# Nanobody variants against an Enterobacteriaceae prophage protein

The target was a prophage protein from Enterobacteriaceae, or possibly one domain of it.

Target sequence: MHNKTTPDAAAKALTTLMHALIDIEYTAELARKEEREEYTLFALECIRYTATRSLNDAKNILIADCENGGGYA

Starting nanobody, numbered sequentially along the chain: QVQLVESGGGLVQAGDSLRVSCAGSGFDFSVIVVGWFRQAPGKEREFVASIVLDGTTNYADSVRGRFTISRDNAESMMYLQMNSLKPEDTAVYYCAALEVTRDSSGRPNLYLYWGQGTQVTVSS

Backbone model:
């Protein structure tokens, strides 16, 4: 039980990351379709922020689960 | 019903300072990226500055060191402090915001909103 990520925590972290990847893909595709450099600059900042935030959120979910001694499936 | 409204433009002398403001309404101003663009007569619109929710700022090389962007999400405001103004800074300044929303199926939608612009004129 110790050091084991629970199924619920793993699923929650995965869902967080999957939503972020969907947002990043859509943002990149929208920027690709737009021909204006200013839109691309905003899209790149959006992508960077989304990736950083989602990685931190997923990590915090897993850290909190370990600190509570894990759980049961 | 999304609105971005610029204010604070005007006529100033070279070397002067001026602050322009952008007020947002009809959406949560805590969007990931907001910024400023400008368009001078006969030229294409160009990037000026941006600020991200995490505080990261970016500036065009032509304004770096003279302009400072800031945002106040609680008041739904963004600002551009313009120091050491030059005649080549003369332009209509536009505020812009990139909003991310989700439709009922959970797919993201990105909207780039623009204000109406405020004229800044720097005389020599």
């Amino acid at each position: 039980m110790h050091n084991k990520t629970t199924p619920d925590a793993a699923a929650k972290a995965l869902t967080t990351l999957m939503h972020a990847l969907i947002d990043i893909e859509y943002t990149a595709e929208l920027a690709r379709k737009e021909e204006r450099e200013e839109y691309t600059l905003f899209a790149l900042e959006c992508i960077r922020y989304t990736a950083t935030r989602s990685l931190n959120d997923a990590k915090n979910i897993l850290i909190a689960d370990c600190e509570n001694g894990g759980g049961y499936a | 019903q999304v609105q971005l409204v610029e204010s604070g433009g005007g006529l100033v002398q070279a070397g002067d300072s001026l602050r322009v403001s952008c007020a947002g309404s009809g959406f949560d101003f805590s969007v990931i990226v907001v910024g400023w663009f400008r368009q001078a007569p006969g030229k294409e619109r160009e990037f000026v500055a941006s600020i991200v929710l995490d505080g990261t700022t970016n500036y065009a090389d032509s304004v770096r060191g003279r302009f400072t962007i800031s945002r106040d999400n609680a008041e739904s405001m963004m600002y551009l402090q313009m120091n050491s103004l030059k005649p080549e800074d003369t332009a209509v300044y536009y505020c812009a915001a990139l909003e991310v929303t989700r439709d009922s199926s959970g797919r993201p939608n990105l909207y780039l909103y623009w204000g109406q612009g405020t004229q800044v004129t720097v005389s020599s």

All structures were predicted, and the effect of each substitution was judged from those predictions rather than measured.

## 1. Glycine 35 to leucine

Changing glycine 35 to leucine in CDR1 was predicted to diminish binding sharply. The nanobody's Gly35 had only grazed the target's Phe42, and with leucine the complex could not be modelled with confidence. Glycine has no side chain, so the bulky replacement may have crowded the space where that aromatic ring sat. The starting sequence remained the working design.

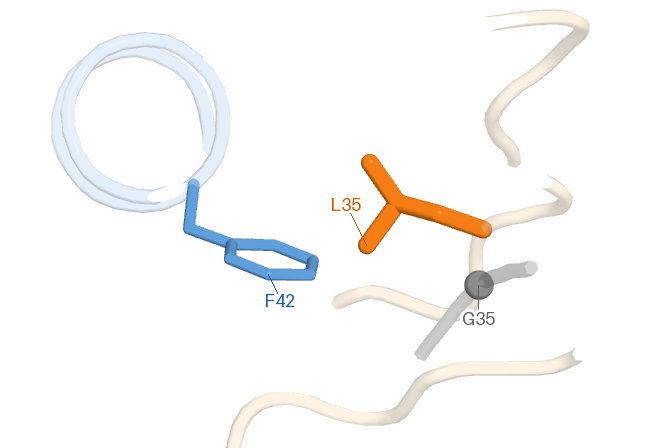
Glycine 35 to leucine near the target's Phe42, with the old residue in gray, the new side chain in orange and the target residue in blue. Each close-up shows one of several predicted models, with close polar atoms joined by dashes; the text counts only contacts that most of the models share.

## 2. Leucine 112 to histidine

The variant carrying leucine 112 to histidine in CDR3 underperformed in silico and was dropped. Leu112 had rested against the target's Tyr39 and Phe42, whereas histidine gave no reliable binding arrangement. A flat, polar imidazole was probably a poorer match for these aromatic rings than a branched aliphatic side chain.

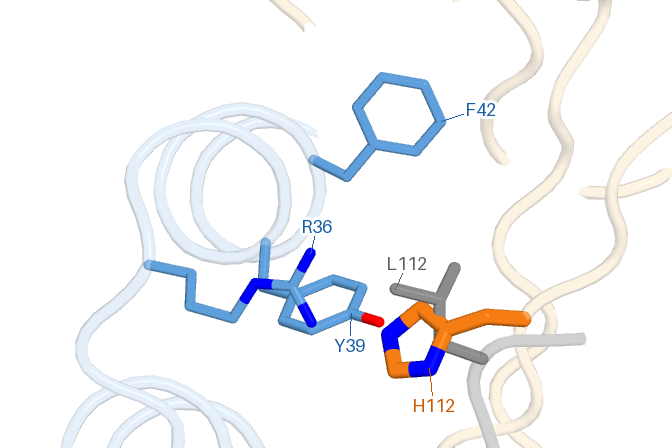
Leucine 112 to histidine, with the target's Arg36, Tyr39 and Phe42.

## 3. Leucine 110 to proline

Substituting leucine 110 to proline, also in CDR3, was predicted to boost binding. Leucine had contacted the target's Thr27 and Leu30. Proline preserved those contacts and added the target's Tyr26, while in CDR1 the nanobody's Val33 gained a contact with the target's Cys46.

Proline offers a compact nonpolar ring that sits well against aromatic side chains, and it restricts the backbone. Either property could have helped seat the loop on the target helix. This variant became the working design.

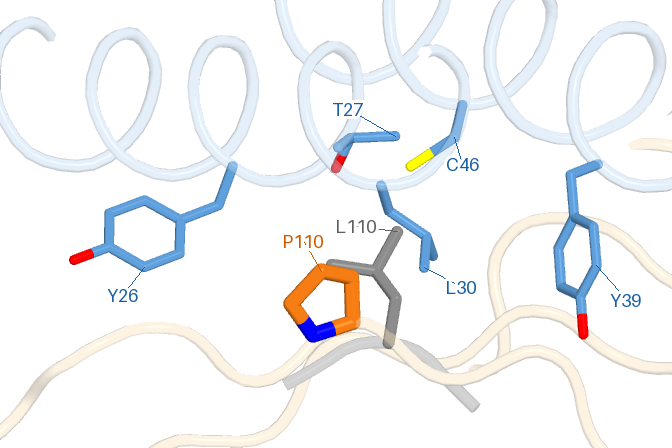
Leucine 110 to proline, with the target's Tyr26, Thr27, Leu30, Tyr39 and Cys46.

## 4. Serine 50 to arginine

With serine 50 to arginine in CDR2, the nanobody was a far poorer predicted binder. Ser50 had made only glancing contact with the target's Phe42, and the arginine variant had no dependable placement on the target. Its long, charged side chain probably could not fit beside the hydrophobic ring. Serine was retained.

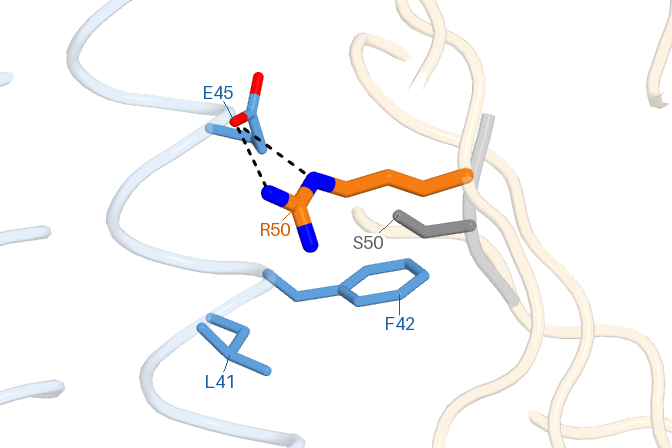
Serine 50 to arginine, with the target's Leu41, Phe42 and Glu45.

## 5. Proline 108 to serine

The CDR3 substitution proline 108 to serine outperformed the working design in silico. Proline had lain against the target's Ile22, Asp23 and Tyr26. Serine maintained that packing and formed hydrogen bonds to both the side chain and the backbone of Asp23. Nearby, the nanobody's Val100 came into contact with the target's Asp23, and its Arg102 with the target's His19.

Proline cannot donate a hydrogen bond, whereas serine can do so through its hydroxyl and its backbone amide. Supplying a donor beside an acidic residue without sacrificing packing was the likely benefit. Ser108 joined Pro110 in the working design.

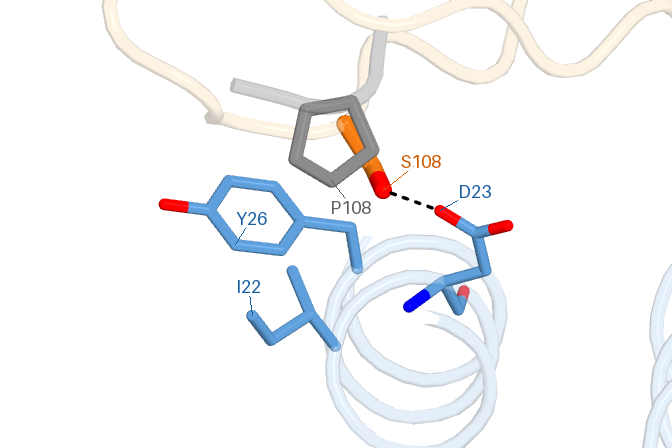
Proline 108 to serine, with the target's Ile22, Asp23 and Tyr26.

## 6. Valine 33 to glutamate

In CDR1, valine 33 to glutamate was predicted to be severely damaging. Val33 had nestled against the target's Phe42, Glu45 and Cys46, and no trustworthy complex emerged once it was replaced. Glutamate put a longer, polar side chain into a largely nonpolar spot, which probably spoiled the fit. Repulsion from the target's Glu45 may have added to the cost. The variant was discarded.

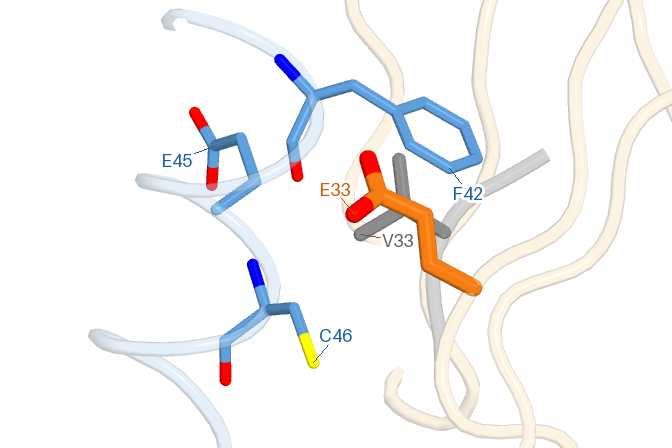
Valine 33 to glutamate, with the target's Phe42, Glu45 and Cys46.

## 7. Serine 50 to tyrosine

Serine 50 to tyrosine produced a variant that was far inferior by the score. In the working design, Ser50 now packed against the target's Phe42. Tyrosine also did so, and it reached the target's Glu45 with both packing and a hydrogen bond. However, the nanobody's Asn58 lost its own hydrogen bond to Glu45, and in CDR3, Val100 and Ser108 lost their contacts with the target's Asp23 and Ile22, respectively.

The local gains thus came with losses across the interface, as though the large ring had nudged the nanobody out of position. Together with the arginine result, this suggested that position 50 had little room to spare. Serine stayed.

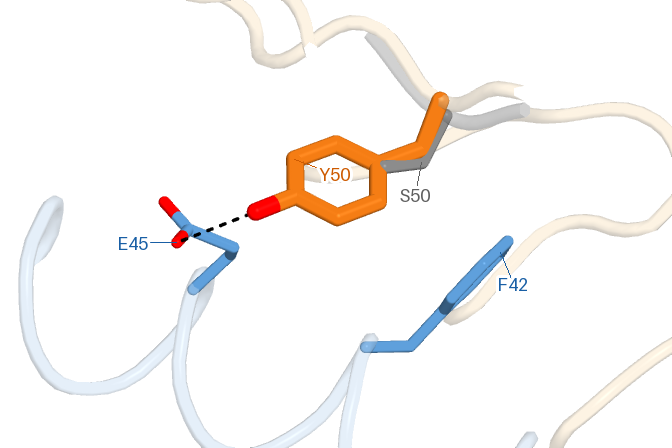
Serine 50 to tyrosine, with the target's Phe42 and Glu45.

## 8. Phenylalanine 29 to tryptophan

The CDR1 variant phenylalanine 29 to tryptophan underperformed badly in silico and was set aside. Phe29 had no consistent contact with the target, yet tryptophan left the docking uncertain. Lost contacts at this position could not explain the result. The larger ring may instead have disturbed CDR1, which carried the contacting residues Ile32 and Val33.

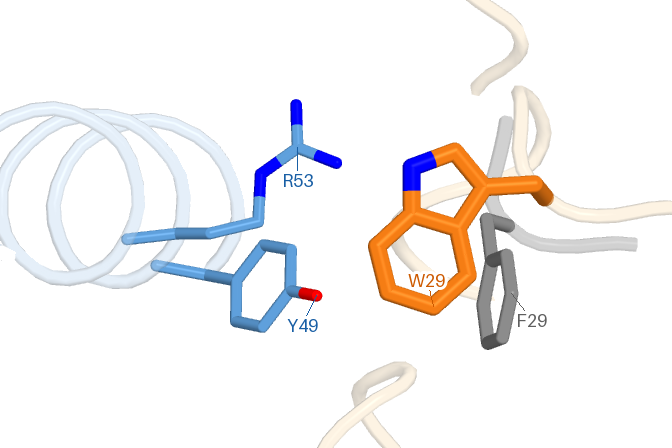
Phenylalanine 29 to tryptophan, with the target's Tyr49 and Arg53.

## 9. Leucine 53 to isoleucine

Exchanging leucine 53 to isoleucine in CDR2 gave a poorer predicted binder. Both side chains leaned on the target's Tyr49, but elsewhere the nanobody's Ser50 lost contact with the target's Phe42, and its Ser108 with the target's Ile22. Isoleucine is the same size as leucine but branches closer to the backbone, which may have shifted how the nanobody sat. Leucine was kept.

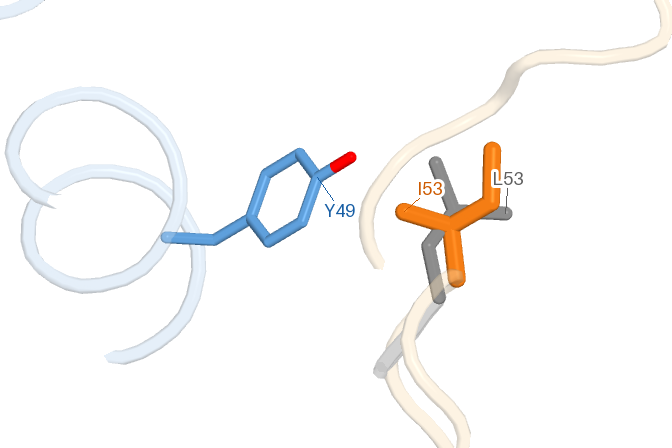
Leucine 53 to isoleucine, with the target's Tyr49.

## 10. Aspartate 54 to glutamate

Aspartate 54 to glutamate, another CDR2 substitution, was predicted to diminish binding greatly. Asp54 had formed a salt bridge with the target's Arg48 and packed against the target's Tyr49. Although glutamate preserved the charge, the model found no convincing arrangement for the complex. The extra methylene may have misplaced the carboxylate or upset the CDR2 turn, so negative charge alone appeared insufficient. The working design was unchanged.

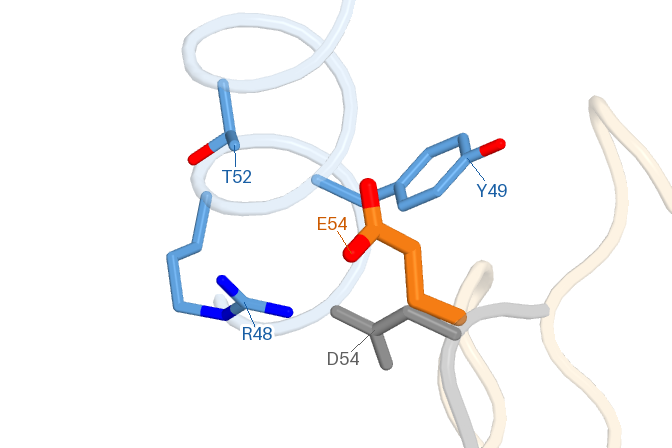
Aspartate 54 to glutamate, laid onto the working design's pose, with the target's Arg48, Tyr49 and Thr52.

## 11. Valine 33 to glutamine

By the score, valine 33 to glutamine was much inferior, and it was not adopted. In place of valine's contacts with the target's Phe42, Glu45 and Cys46, the prediction offered no settled interface. Because neutral glutamine fared poorly just as glutamate had, charge repulsion could not be the whole explanation. The site seemed to favor a short, nonpolar side chain.

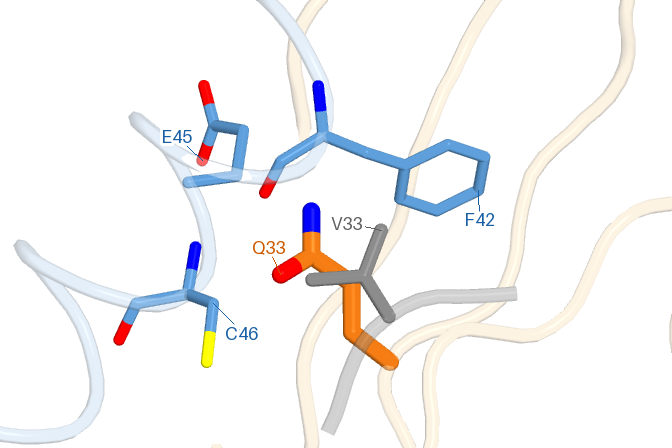
Valine 33 to glutamine, with the target's Phe42, Glu45 and Cys46.

## 12. Aspartate 54 to lysine

A far poorer predicted binder resulted from aspartate 54 to lysine. The substitution removed the acidic partner of the target's Arg48 and the side chain that had packed on the target's Tyr49, and the nanobody could no longer be placed reliably. Lysine would bring a positive charge toward that arginine, and like glutamate it is longer than aspartate. Both length and charge probably mattered, and Asp54 was retained.

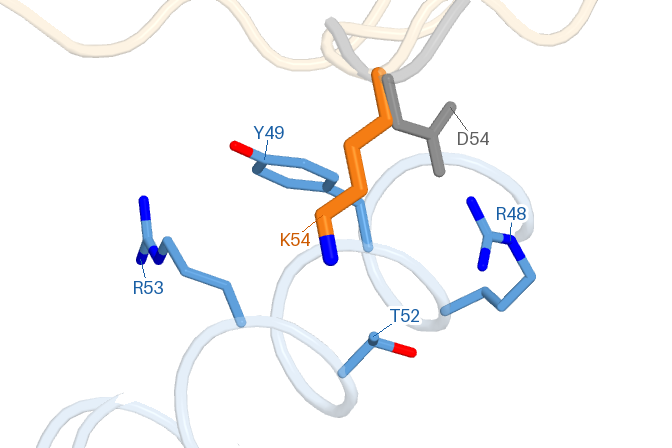
Aspartate 54 to lysine, laid onto the working design's pose, with the target's Arg48, Tyr49, Thr52 and Arg53.

## 13. Leucine 112 to tyrosine

In CDR3, leucine 112 to tyrosine was predicted to be highly damaging. Leucine had packed against the target's Tyr39 and Phe42. Tyrosine stayed on Tyr39, hydrogen bonded to its backbone and reached the target's Leu30 and Glu34, but it gave up Phe42. The nanobody's framework residue Trp114 also traded the target's Glu38 for Tyr39.

The new contacts apparently did not compensate for leaving Phe42 and rearranging a neighbor. As with histidine, a ring bearing polar atoms seemed less suitable here than leucine, which remained in place.

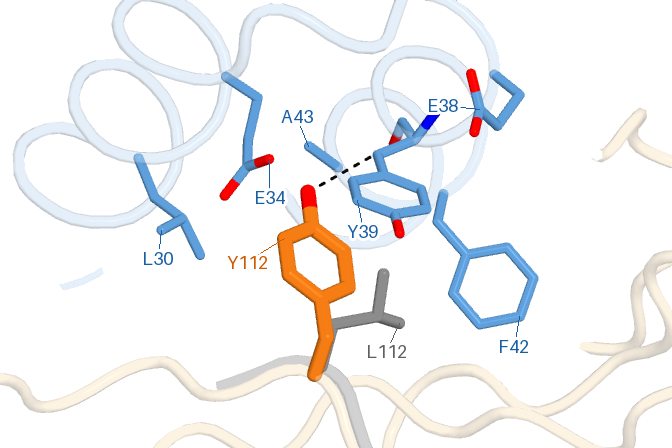
Leucine 112 to tyrosine, with the target's Leu30, Glu34, Glu38, Tyr39, Phe42 and Ala43.

## 14. Glycine 35 to serine

The variant with glycine 35 to serine underperformed by a wide margin in silico. Glycine had just brushed the target's Phe42, and serine, like leucine before it, yielded no confidently docked complex. That even a small side chain was so costly suggested a very tight space beside the ring, or a need for glycine's backbone freedom. Glycine was kept.

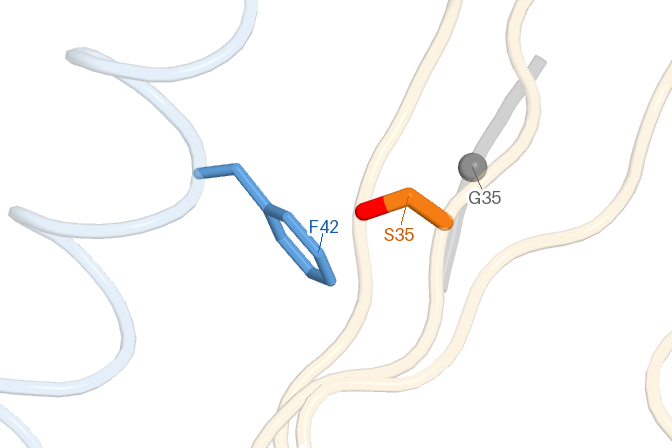
Glycine 35 to serine, with the target's Phe42.

## 15. Serine 108 to glycine

Changing serine 108 to glycine was predicted to diminish binding substantially. Serine's hydrogen bonds to the target's Asp23 disappeared along with its packing on the target's Ile22, leaving only faint contact with Asp23 and Tyr26. The earlier gain at this position was therefore unlikely to have come merely from removing proline. Proline had supplied packing, serine packing and hydrogen bonds, and glycine little of either. Ser108 stayed in the working design.

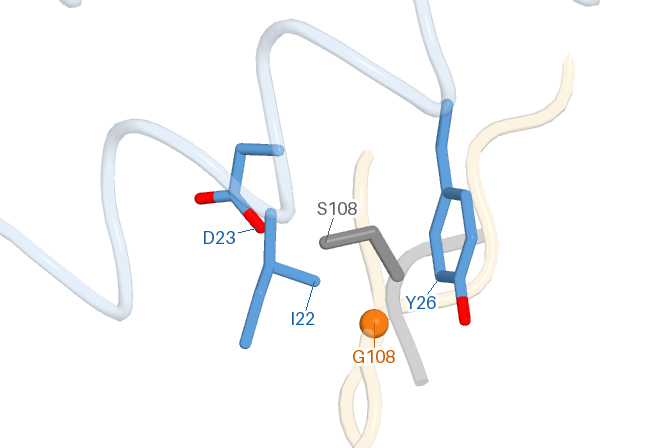
Serine 108 to glycine, with the target's Ile22, Asp23 and Tyr26.

## 16. Alanine 96 to tyrosine

Alanine 96 to tyrosine, at the base of CDR3, was far inferior by the score. The methyl group of Ala96 had sat against the target's Phe42, and with tyrosine the binding mode became uncertain. Aromatic rings can stack favorably, but this one probably took up the space that Phe42 itself needed. The substitution was not carried forward.

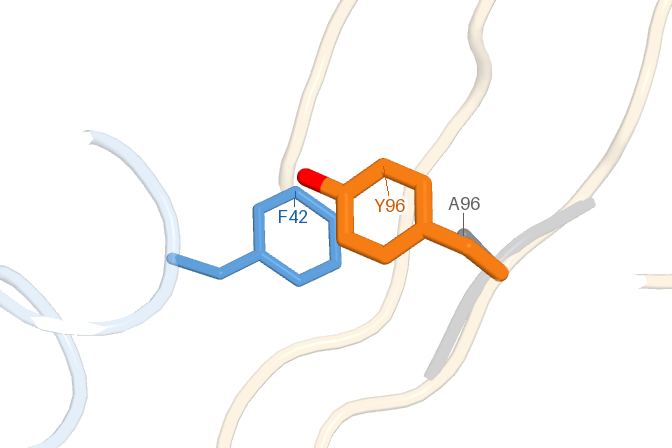
Alanine 96 to tyrosine, laid onto the working design's pose, with the target's Phe42.

## 17. Phenylalanine 29 to serine

The CDR1 substitution phenylalanine 29 to serine was predicted to be advantageous. Neither residue made lasting contact with the target, and the gain appeared at a distance, where the nanobody's Leu112 picked up the target's Glu38. The contacts did not clearly explain the improvement. Given the tryptophan result, less bulk at position 29 may have let CDR1 settle more favorably. Ser29 entered the working design.

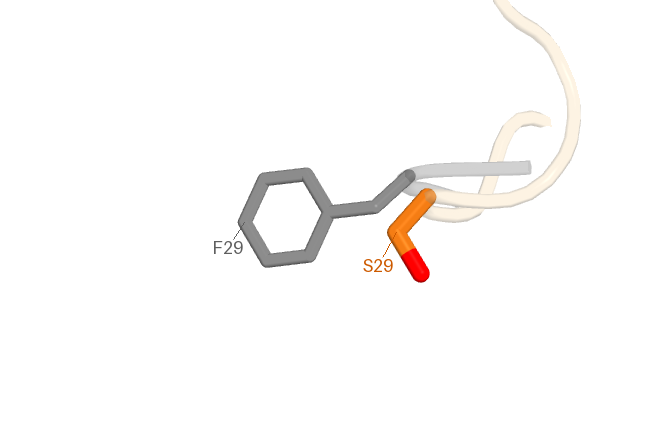
Phenylalanine 29 to serine, with no target residue close enough to be drawn.

## The resulting design

The best design combined leucine 110 to proline, proline 108 to serine and phenylalanine 29 to serine. It was a far better predicted binder than the starting nanobody, and its interface was modelled with confidence.

Final sequence: QVQLVESGGGLVQAGDSLRVSCAGSGFDSSVIVVGWFRQAPGKEREFVASIVLDGTTNYADSVRGRFTISRDNAESMMYLQMNSLKPEDTAVYYCAALEVTRDSSGRSNPYLYWGQGTQVTVSS

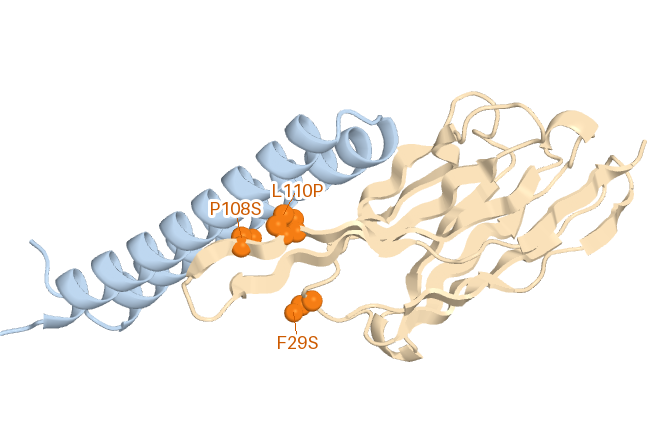
The final complex, with the target in pale blue, the nanobody in pale orange and the side chains that differ from the start as orange spheres.

## What the predictions favored

The target's Phe42 was the hub of a helical binding surface, contacted by the nanobody's Val33, Phe37, Ser50, Ala96, Leu98 and Leu112. The predictions favored leaving room for this ring, with glycine at nanobody position 35 and small side chains at 50 and 96, and lining it with aliphatic residues at 33 and 112. Alongside it, the framework's Phe37 and Trp114 covered the target's Glu38, and Phe47 covered the target's Leu41, although these positions were not varied.

Around the target's Glu45, Arg48 and Tyr49, precise geometry appeared to matter. Nanobody position 54 favored short, acidic aspartate for the salt bridge to Arg48, and position 53 favored leucine against Tyr49. The nanobody's Thr56 and Asn58 added hydrogen bonds to Arg48 and Glu45, respectively, while its Ile32 and Val52 also packed on Tyr49.

Along the target helix from His19 to Leu30, the predictions favored a small hydrogen-bond donor at nanobody position 108, engaging the target's Asp23 alongside the salt bridge from the nanobody's Arg102. They also favored proline at 110, against the target's Tyr26, Thr27 and Leu30. Away from direct contact, serine was preferred to an aromatic residue at nanobody position 29.

The predictions argued against added bulk around the target's Phe42 and, on the nanobody, against long polar side chains at 33, histidine or tyrosine at 112, longer or positive residues at 54, and glycine at 108. New hydrogen bonds accompanied a predicted gain only when the existing contacts survived.